# Mutating a nanobody against an Escherichia coli protein

The surface covered by the nanobody was made mostly of loops, with parts of strands and helices, and it mixed aromatic and aliphatic side chains with acidic ones. It belonged to an Escherichia coli protein, of which the sequence below may be a single domain. All structures and binding changes described here are a computational model's predictions, not experimental observations.

Target sequence: MTRFQDYAGWILIKRWDFLHFGLTGTSAFDPAKNDPLSRAVLGEHSLEDGIDGFLGLTWNQELTATIDRLESLDRSELRKQFSIKRLNEMEIYPGVTFSEELEGQLFASIMFDMEKLISAYRRMLRQGNHALTVIVG

Starting nanobody (VHH): QVKLEESGGGLVQAGRSLRLSCAASEHLFRHYNMGWFRQAPGKERESVAVIRGFRGRTSYADSVKGRFTISRDNAKKTLYLQMNSLKPEDTAVYYCAAGRFFSREYSSWGQGTQVTVSS

Structure prediction before any mutation:
Amino acid sequence: MTRFQDYAGWILIKRWDFLHFGLTGTSAFDPAKNDPLSRAVLGEHSLEDGIDGFLGLTWNQELTATIDRLESLDRSELRKQFSIKRLNEMEIYPGVTFSEELEGQLFASIMFDMEKLISAYRRMLRQGNHALTVIVG
Amino acid sequence: QVKLEESGGGLVQAGRSLRLSCAASEHLFRHYNMGWFRQAPGKERESVAVIRGFRGRTSYADSVKGRFTISRDNAKKTLYLQMNSLKPEDTAVYYCAAGRFFSREYSSWGQGTQVTVSS
């Protein structure tokens, strides 16, 4: 008997709200409606009965488009728009406040997290798996 | 710890409406799941309506579906309960509650506000 879990891979993004903010300029708690970059981080589809936290789903056939959206981003433009002052004001989960001199460092770590997400999606595309994005505290 | 203060309760005739408010002291309000609970004399406290911080998903007790609407304003750090078509059996003390985003439990509670619905 075939179970959904046999065709899905898990993605855990530890700094998910920082990544979401770096890509979209908003918190995942208040994303712009229908923002495809928000869905690229959180999953294309929200599952109604998640575990404690949030569970998102990206079907295998959606992965190429999701990867393309992430890879098409202009990282120089994202850097210009990135602001620790705004990050602190937006209450990015879990709400840690950062010193402004860490701006370059934090942005670099967010770009690293984006690369890890793309790599995870590519692995799932190669394996024929759907992607399950797990967001916990 | 989140401090919660309910308001908007009172005496109202059946069929009428009330709007409850709950002001929160926490600047990270959007990271909390929120809910309204009620307790009538001699009964156990029951869930009325809940709203998640993340994605704003709501859930309602069967007895209030279609009549009550929970909502939140993250900018004002305020939770609301719009109560329409009130019935005498809605009479209770109503409590606002808050819990962490990843928890199923509510760790912070308001003092309660009395709602009395007369026939």

Residues are numbered sequentially along each chain, not by an antibody scheme. Every mutation was in the nanobody, and each variant was compared with the parent sequence, the best design up to that point.

## G53->A and R57->W

G53->A and R57->W, both in CDR2, increased predicted affinity. The nanobody's G53 had only grazed target F29, whereas alanine packed against it. R57 had hydrogen-bonded to the backbone of target L47, while tryptophan lay against target E48. Added packing plausibly outweighed the lost bond, though neither mutation could be credited alone. Both entered the parent sequence.

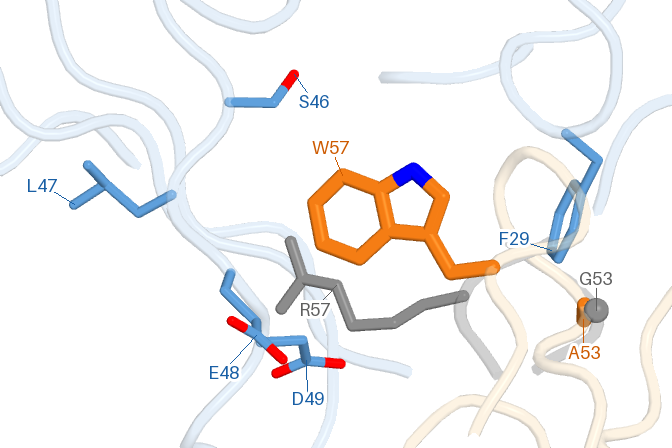
R57->W and G53->A near target F29, L47 and E48, with old side chains in gray, new ones in orange and target residues in blue. In every panel, a dashed line is a polar contact in that particular model; the discussion ignores those that don't recur across predictions.

## H31->R, F54->I and R104->K

With H31->R in CDR1, F54->I in CDR2 and R104->K in CDR3, the modelled interaction got stronger. R31 kept the histidine's contacts with target F29, Y93 and the E91 backbone, but left P94. I54 retained target W16, F29, F54 and I135 and exchanged A28 for L42, so a branched side chain may have suited this hydrophobic pocket. K104 gave up a salt bridge to target D49 but kept a backbone hydrogen bond to D52. The three mutations were carried forward, their separate contributions unresolved.

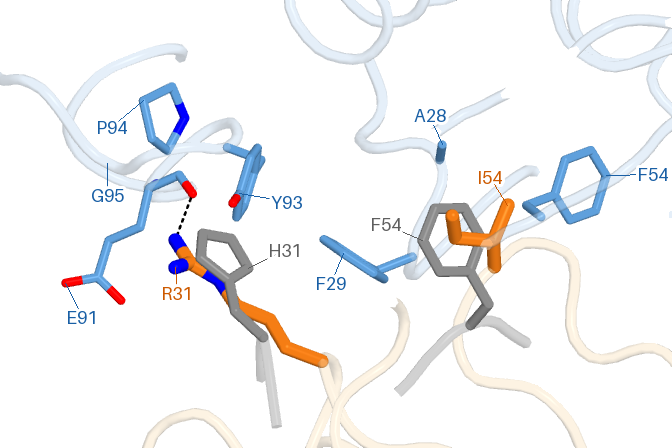
F54->I and H31->R with target F29, F54, E91 and Y93.

## F101->V

F101->V in CDR3 gave a predicted loss. The phenylalanine had touched target W16, F29, Y93 and G137, and valine reached only F29. The nanobody's F102 picked up W16 and Y93, but apparently could not replace a ring seated among these aromatics. F101 was retained.

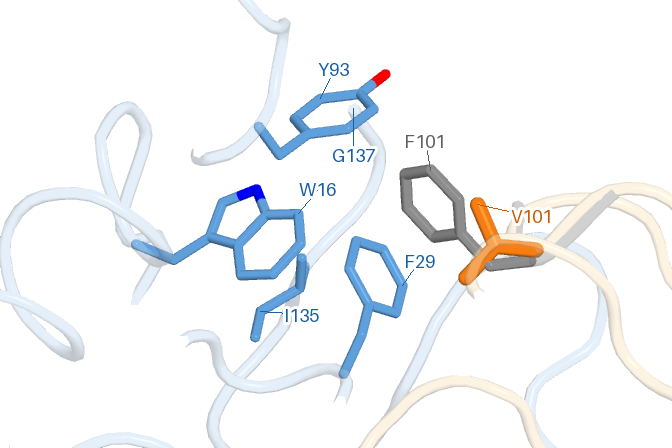
F101->V among target W16, F29, Y93 and G137.

## R31->H, A53->H and I54->V

Predicted affinity fell sharply with R31->H, A53->H and I54->V. H31 preserved the arginine's contacts and regained target P94. H53 merely brushed target F29, where alanine had packed, and the shorter V54 gained target A28 but lost I135. Poorer fit in CDR2 was a plausible cause, though it was not isolated. The parent sequence stood.

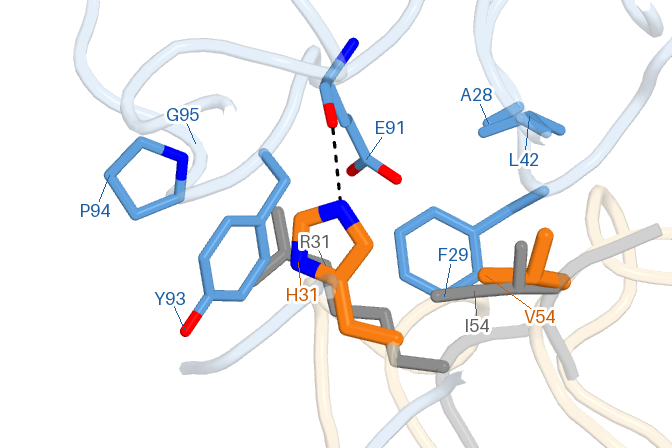
I54->V and R31->H beside target A28, F29, L42 and Y93.

## R31->H, R55->G and W57->R

Combining R31->H, R55->G and W57->R weakened the modelled interaction. H31 made the same contacts as arginine. In CDR2, G55 kept a backbone hydrogen bond to target A28 but shed the arginine's contacts with target L42, G43, E44 and F54. R57 hardly reached target S46, whereas tryptophan had rested on S46 and E48. Lost packing may have mattered, but the cost could not be assigned to one mutation, and the variant was dropped.

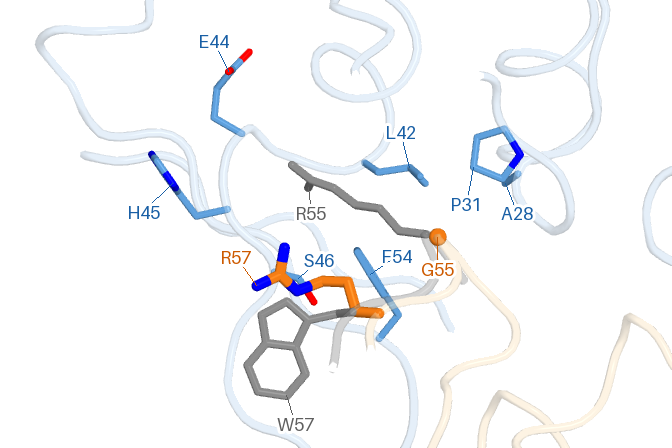
R55->G and W57->R near target A28, L42, E44 and S46.

## F101->I

F101->I produced a large predicted loss. Isoleucine held target F29 and Y93 but not W16 or G137. The nanobody's F102 and K104 also lost backbone hydrogen bonds to target G53 and D52, respectively. Hydrophobicity alone seemed insufficient here, and F101 stayed.

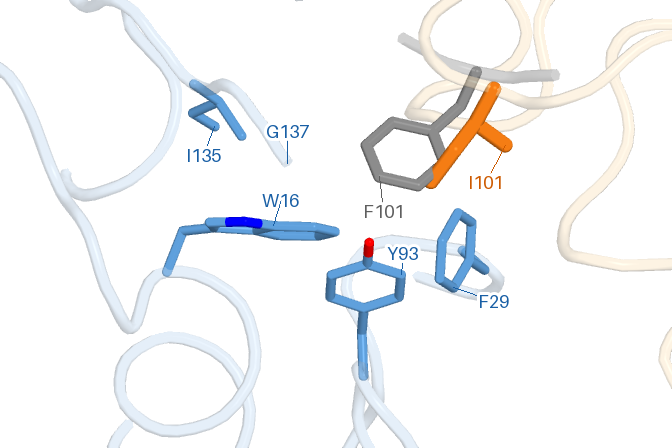
F101->I with target W16, F29, Y93 and G137.

## R55->G

R55->G by itself brought a predicted gain. The arginine had packed on target L42 and F54 and hydrogen-bonded to the G43 and E44 backbone, but it also sat near the positively charged target R39. Glycine kept only the backbone bond to target A28, while the nanobody's W57 gained target H45 and F54. Relief of charge repulsion and more room for the tryptophan could both have helped. This suggested that R31->H, W57->R or both had caused the earlier combination's predicted loss. G55 joined the parent sequence.

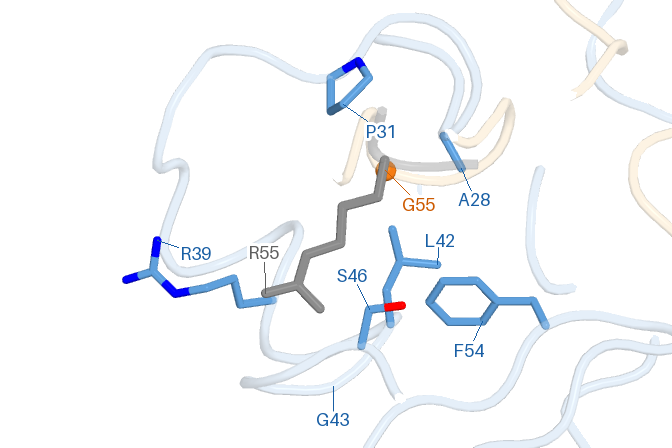
R55->G near target A28, R39, L42 and F54.

## I54->A, F102->H and K104->I

The modelled interaction got weaker with I54->A, F102->H and K104->I. A54 still touched target F29 and F54 but fell short of W16, L42 and I135, probably leaving the pocket underfilled. In CDR3, H102 kept the backbone bond to target G53 and added G137. I104 packed on target G50 and D52 but lacked the lysine's backbone bond to D52. The effects were not separable, and none of the mutations was kept.

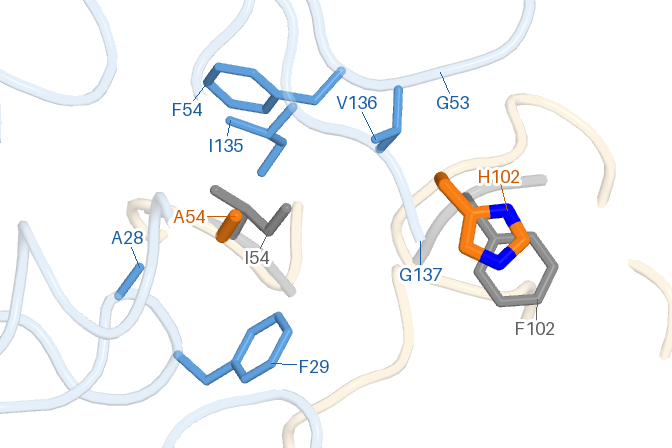
I54->A and F102->H with target F29, G53, F54, I135 and G137.

## R31->S and F101->I

R31->S with F101->I decreased predicted affinity. Both new residues touched only target F29. Serine lacked the arginine's contact with target Y93 and its bond to the E91 backbone, while isoleucine missed target W16, Y93 and G137. F101->I had already been unfavorable alone, on an earlier parent sequence, so the serine's share was unclear. The pair was discarded.

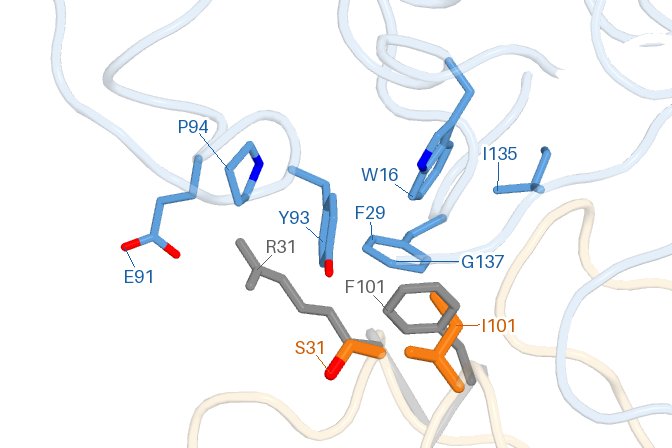
F101->I and R31->S near target W16, F29, E91 and Y93.

## F101->R

After F101->R, the modelled interaction was much weaker. Arginine packed on target F29 and Y93 and hydrogen-bonded to Y93, but lost the ring's contacts with W16 and G137. The nanobody's R31 also left Y93. The new bond probably could not offset lost packing and a charge in a largely nonpolar site. The parent sequence was unchanged.

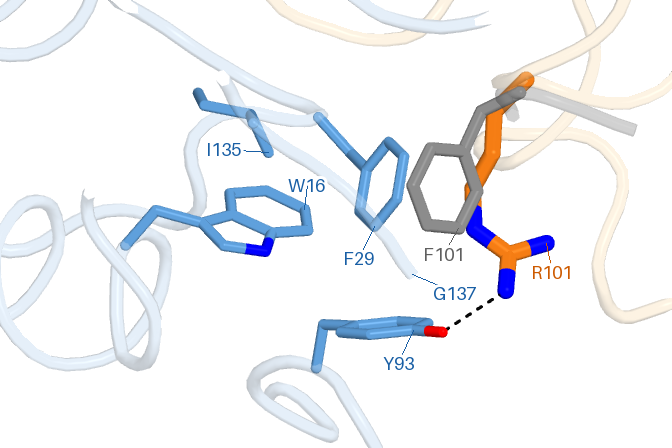
F101->R among target W16, F29, Y93 and G137.

## R31->Y, F101->M and F102->H

A predicted loss followed R31->Y, F101->M and F102->H. Y31 stayed against target F29 and Y93 without the bond to the E91 backbone, and H102 preserved the backbone bond to target G53. M101 kept target F29 and Y93 but, like the earlier replacements, missed W16 and G137. That recurring gap made it a likely contributor. None was adopted.

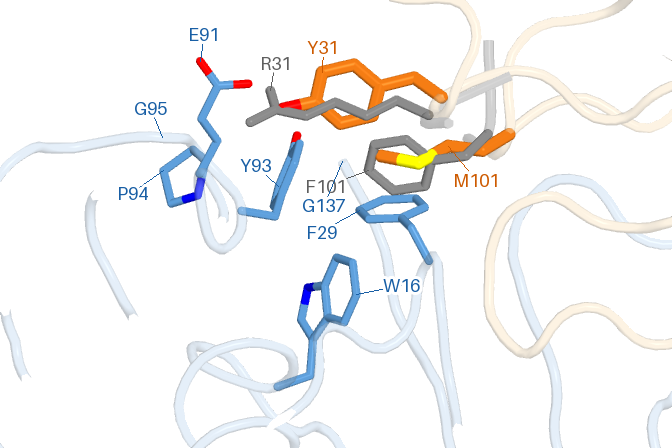
F101->M and R31->Y with target W16, F29, E91 and Y93.

## R31->M and I54->W

R31->M and I54->W lowered predicted affinity greatly. The model found no reliable binding arrangement, so no new contacts could be read. Methionine lacked the hydrogen-bonding group of arginine, which had bonded to target E91, and tryptophan may have been too bulky for the pocket around target W16 and F29. The parent sequence remained.

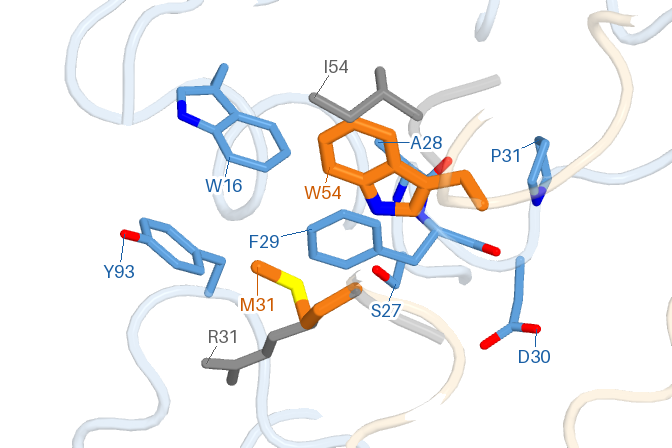
I54->W and R31->M near target W16, F29 and Y93, with the variant laid onto the earlier design's pose.

## R31->V, I54->W and K104->G

R31->V, I54->W and K104->G led to a large predicted loss. Again the nanobody could not be placed with confidence, leaving no contacts to explain the result. The shared W54 pointed toward crowding, although both variants also removed R31, and this one removed the lysine that had packed on target G50 and I51. It was set aside.

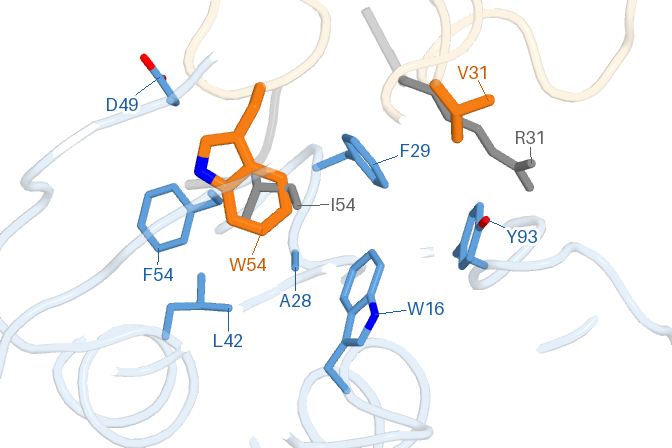
I54->W and R31->V near target W16, F29, L42 and Y93.

## R52->F, W57->E and F101->L

The modelled interaction weakened markedly with R52->F, W57->E and F101->L. In CDR2, F52 traded a hydrogen bond to the target G53 backbone for packing on target E48. E57 kept only target S46, losing E44, H45 and F54, and its charge may have been unwelcome along this acidic stretch. L101 held target F29 and Y93 but lost W16 and G137. Any of these could have contributed, and none was kept.

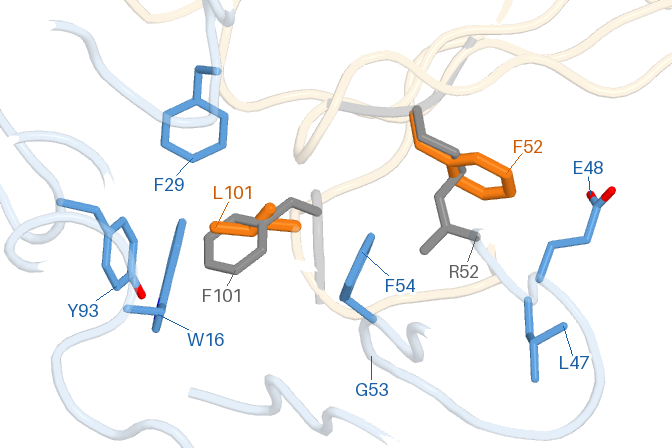
F101->L and R52->F with target W16, F29, E48, G53 and Y93.

## R52->L and F101->L

Predicted affinity decreased with R52->L and F101->L. L52 packed on target F54 instead of bonding to the G53 backbone, and L101 again missed target W16 and G137. The predicted loss was smaller than in the previous variant, perhaps because W57 remained, though position 52 also differed. The parent sequence was retained.

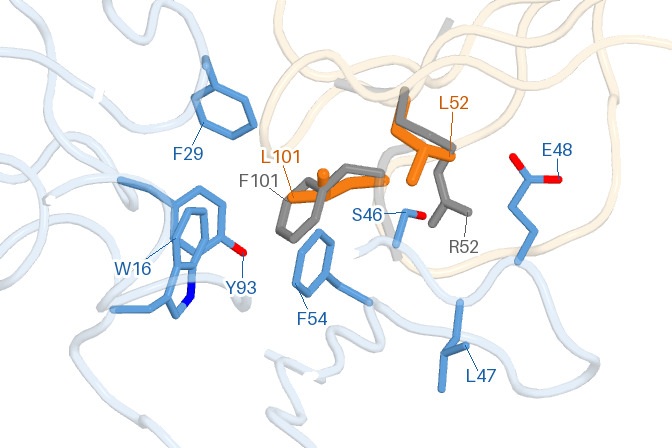
F101->L and R52->L near target W16, F29, F54 and Y93.

## A53->V and S103->R

A53->V in CDR2 and S103->R in CDR3 caused a steep predicted loss. Valine packed on target F29 as alanine had, and R103 formed a salt bridge with target D52, which serine had only skimmed. These local contacts did not explain the outcome. Elsewhere, the nanobody's R30 lost target F29 and D30, and its framework N74 lost a bond to the F29 backbone, suggesting that the added bulk had shifted the nanobody. Neither mutation was carried forward.

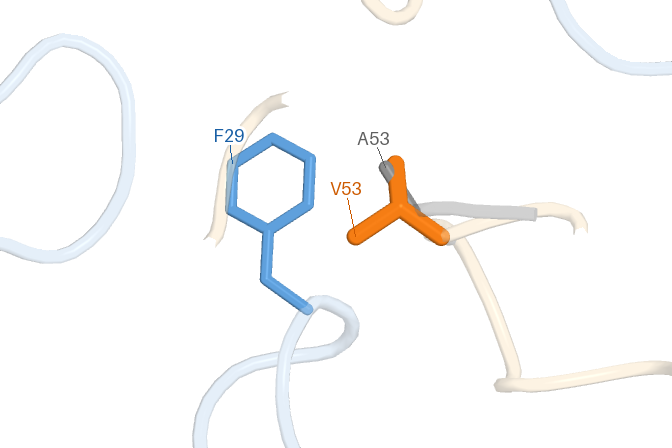
A53->V beside target F29.

## The resulting design and the target's preferences

The best design carried H31->R, G53->A, F54->I, R55->G, R57->W and R104->K. Its modelled interaction was much stronger than that of the starting nanobody, and its interface was predicted with confidence.

Final sequence: QVKLEESGGGLVQAGRSLRLSCAASEHLFRRYNMGWFRQAPGKERESVAVIRAIGGWTSYADSVKGRFTISRDNAKKTLYLQMNSLKPEDTAVYYCAAGRFFSKEYSSWGQGTQVTVSS

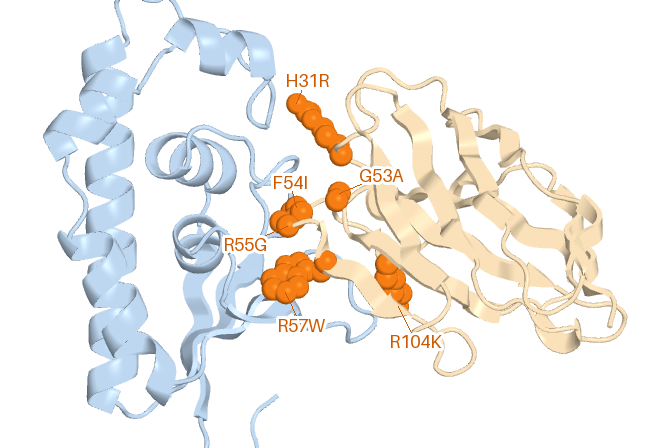
The whole final complex, with the target in pale blue, the nanobody in pale orange and side chains that differ from the start as orange spheres.

The predictions favored close packing around target F29, W16 and Y93. The clearest requirement was phenylalanine at nanobody position 101, since every variant replacing it with an aliphatic or charged residue fared worse. Glycine at 55, near target R39, was the only predicted gain isolated to a single mutation.

Evidence from combined mutations favored a small alanine at 53, a medium-sized hydrophobic isoleucine at 54 and a broad tryptophan at 57, lying along target E44, H45 and S46. Around this core, the favored design used the nanobody's R30 for a salt bridge to target D30, R31 and R52 for hydrogen bonds to the target backbone, and the backbone bonds of F102 and K104 to hold CDR3 against target G53 and D52.

The predictions argued against losing the ring at 101 or placing arginine at 55. More tentatively, they disfavored enlarging 53, shrinking 54 or making it tryptophan, replacing R31 or R52, and putting a charge at 57.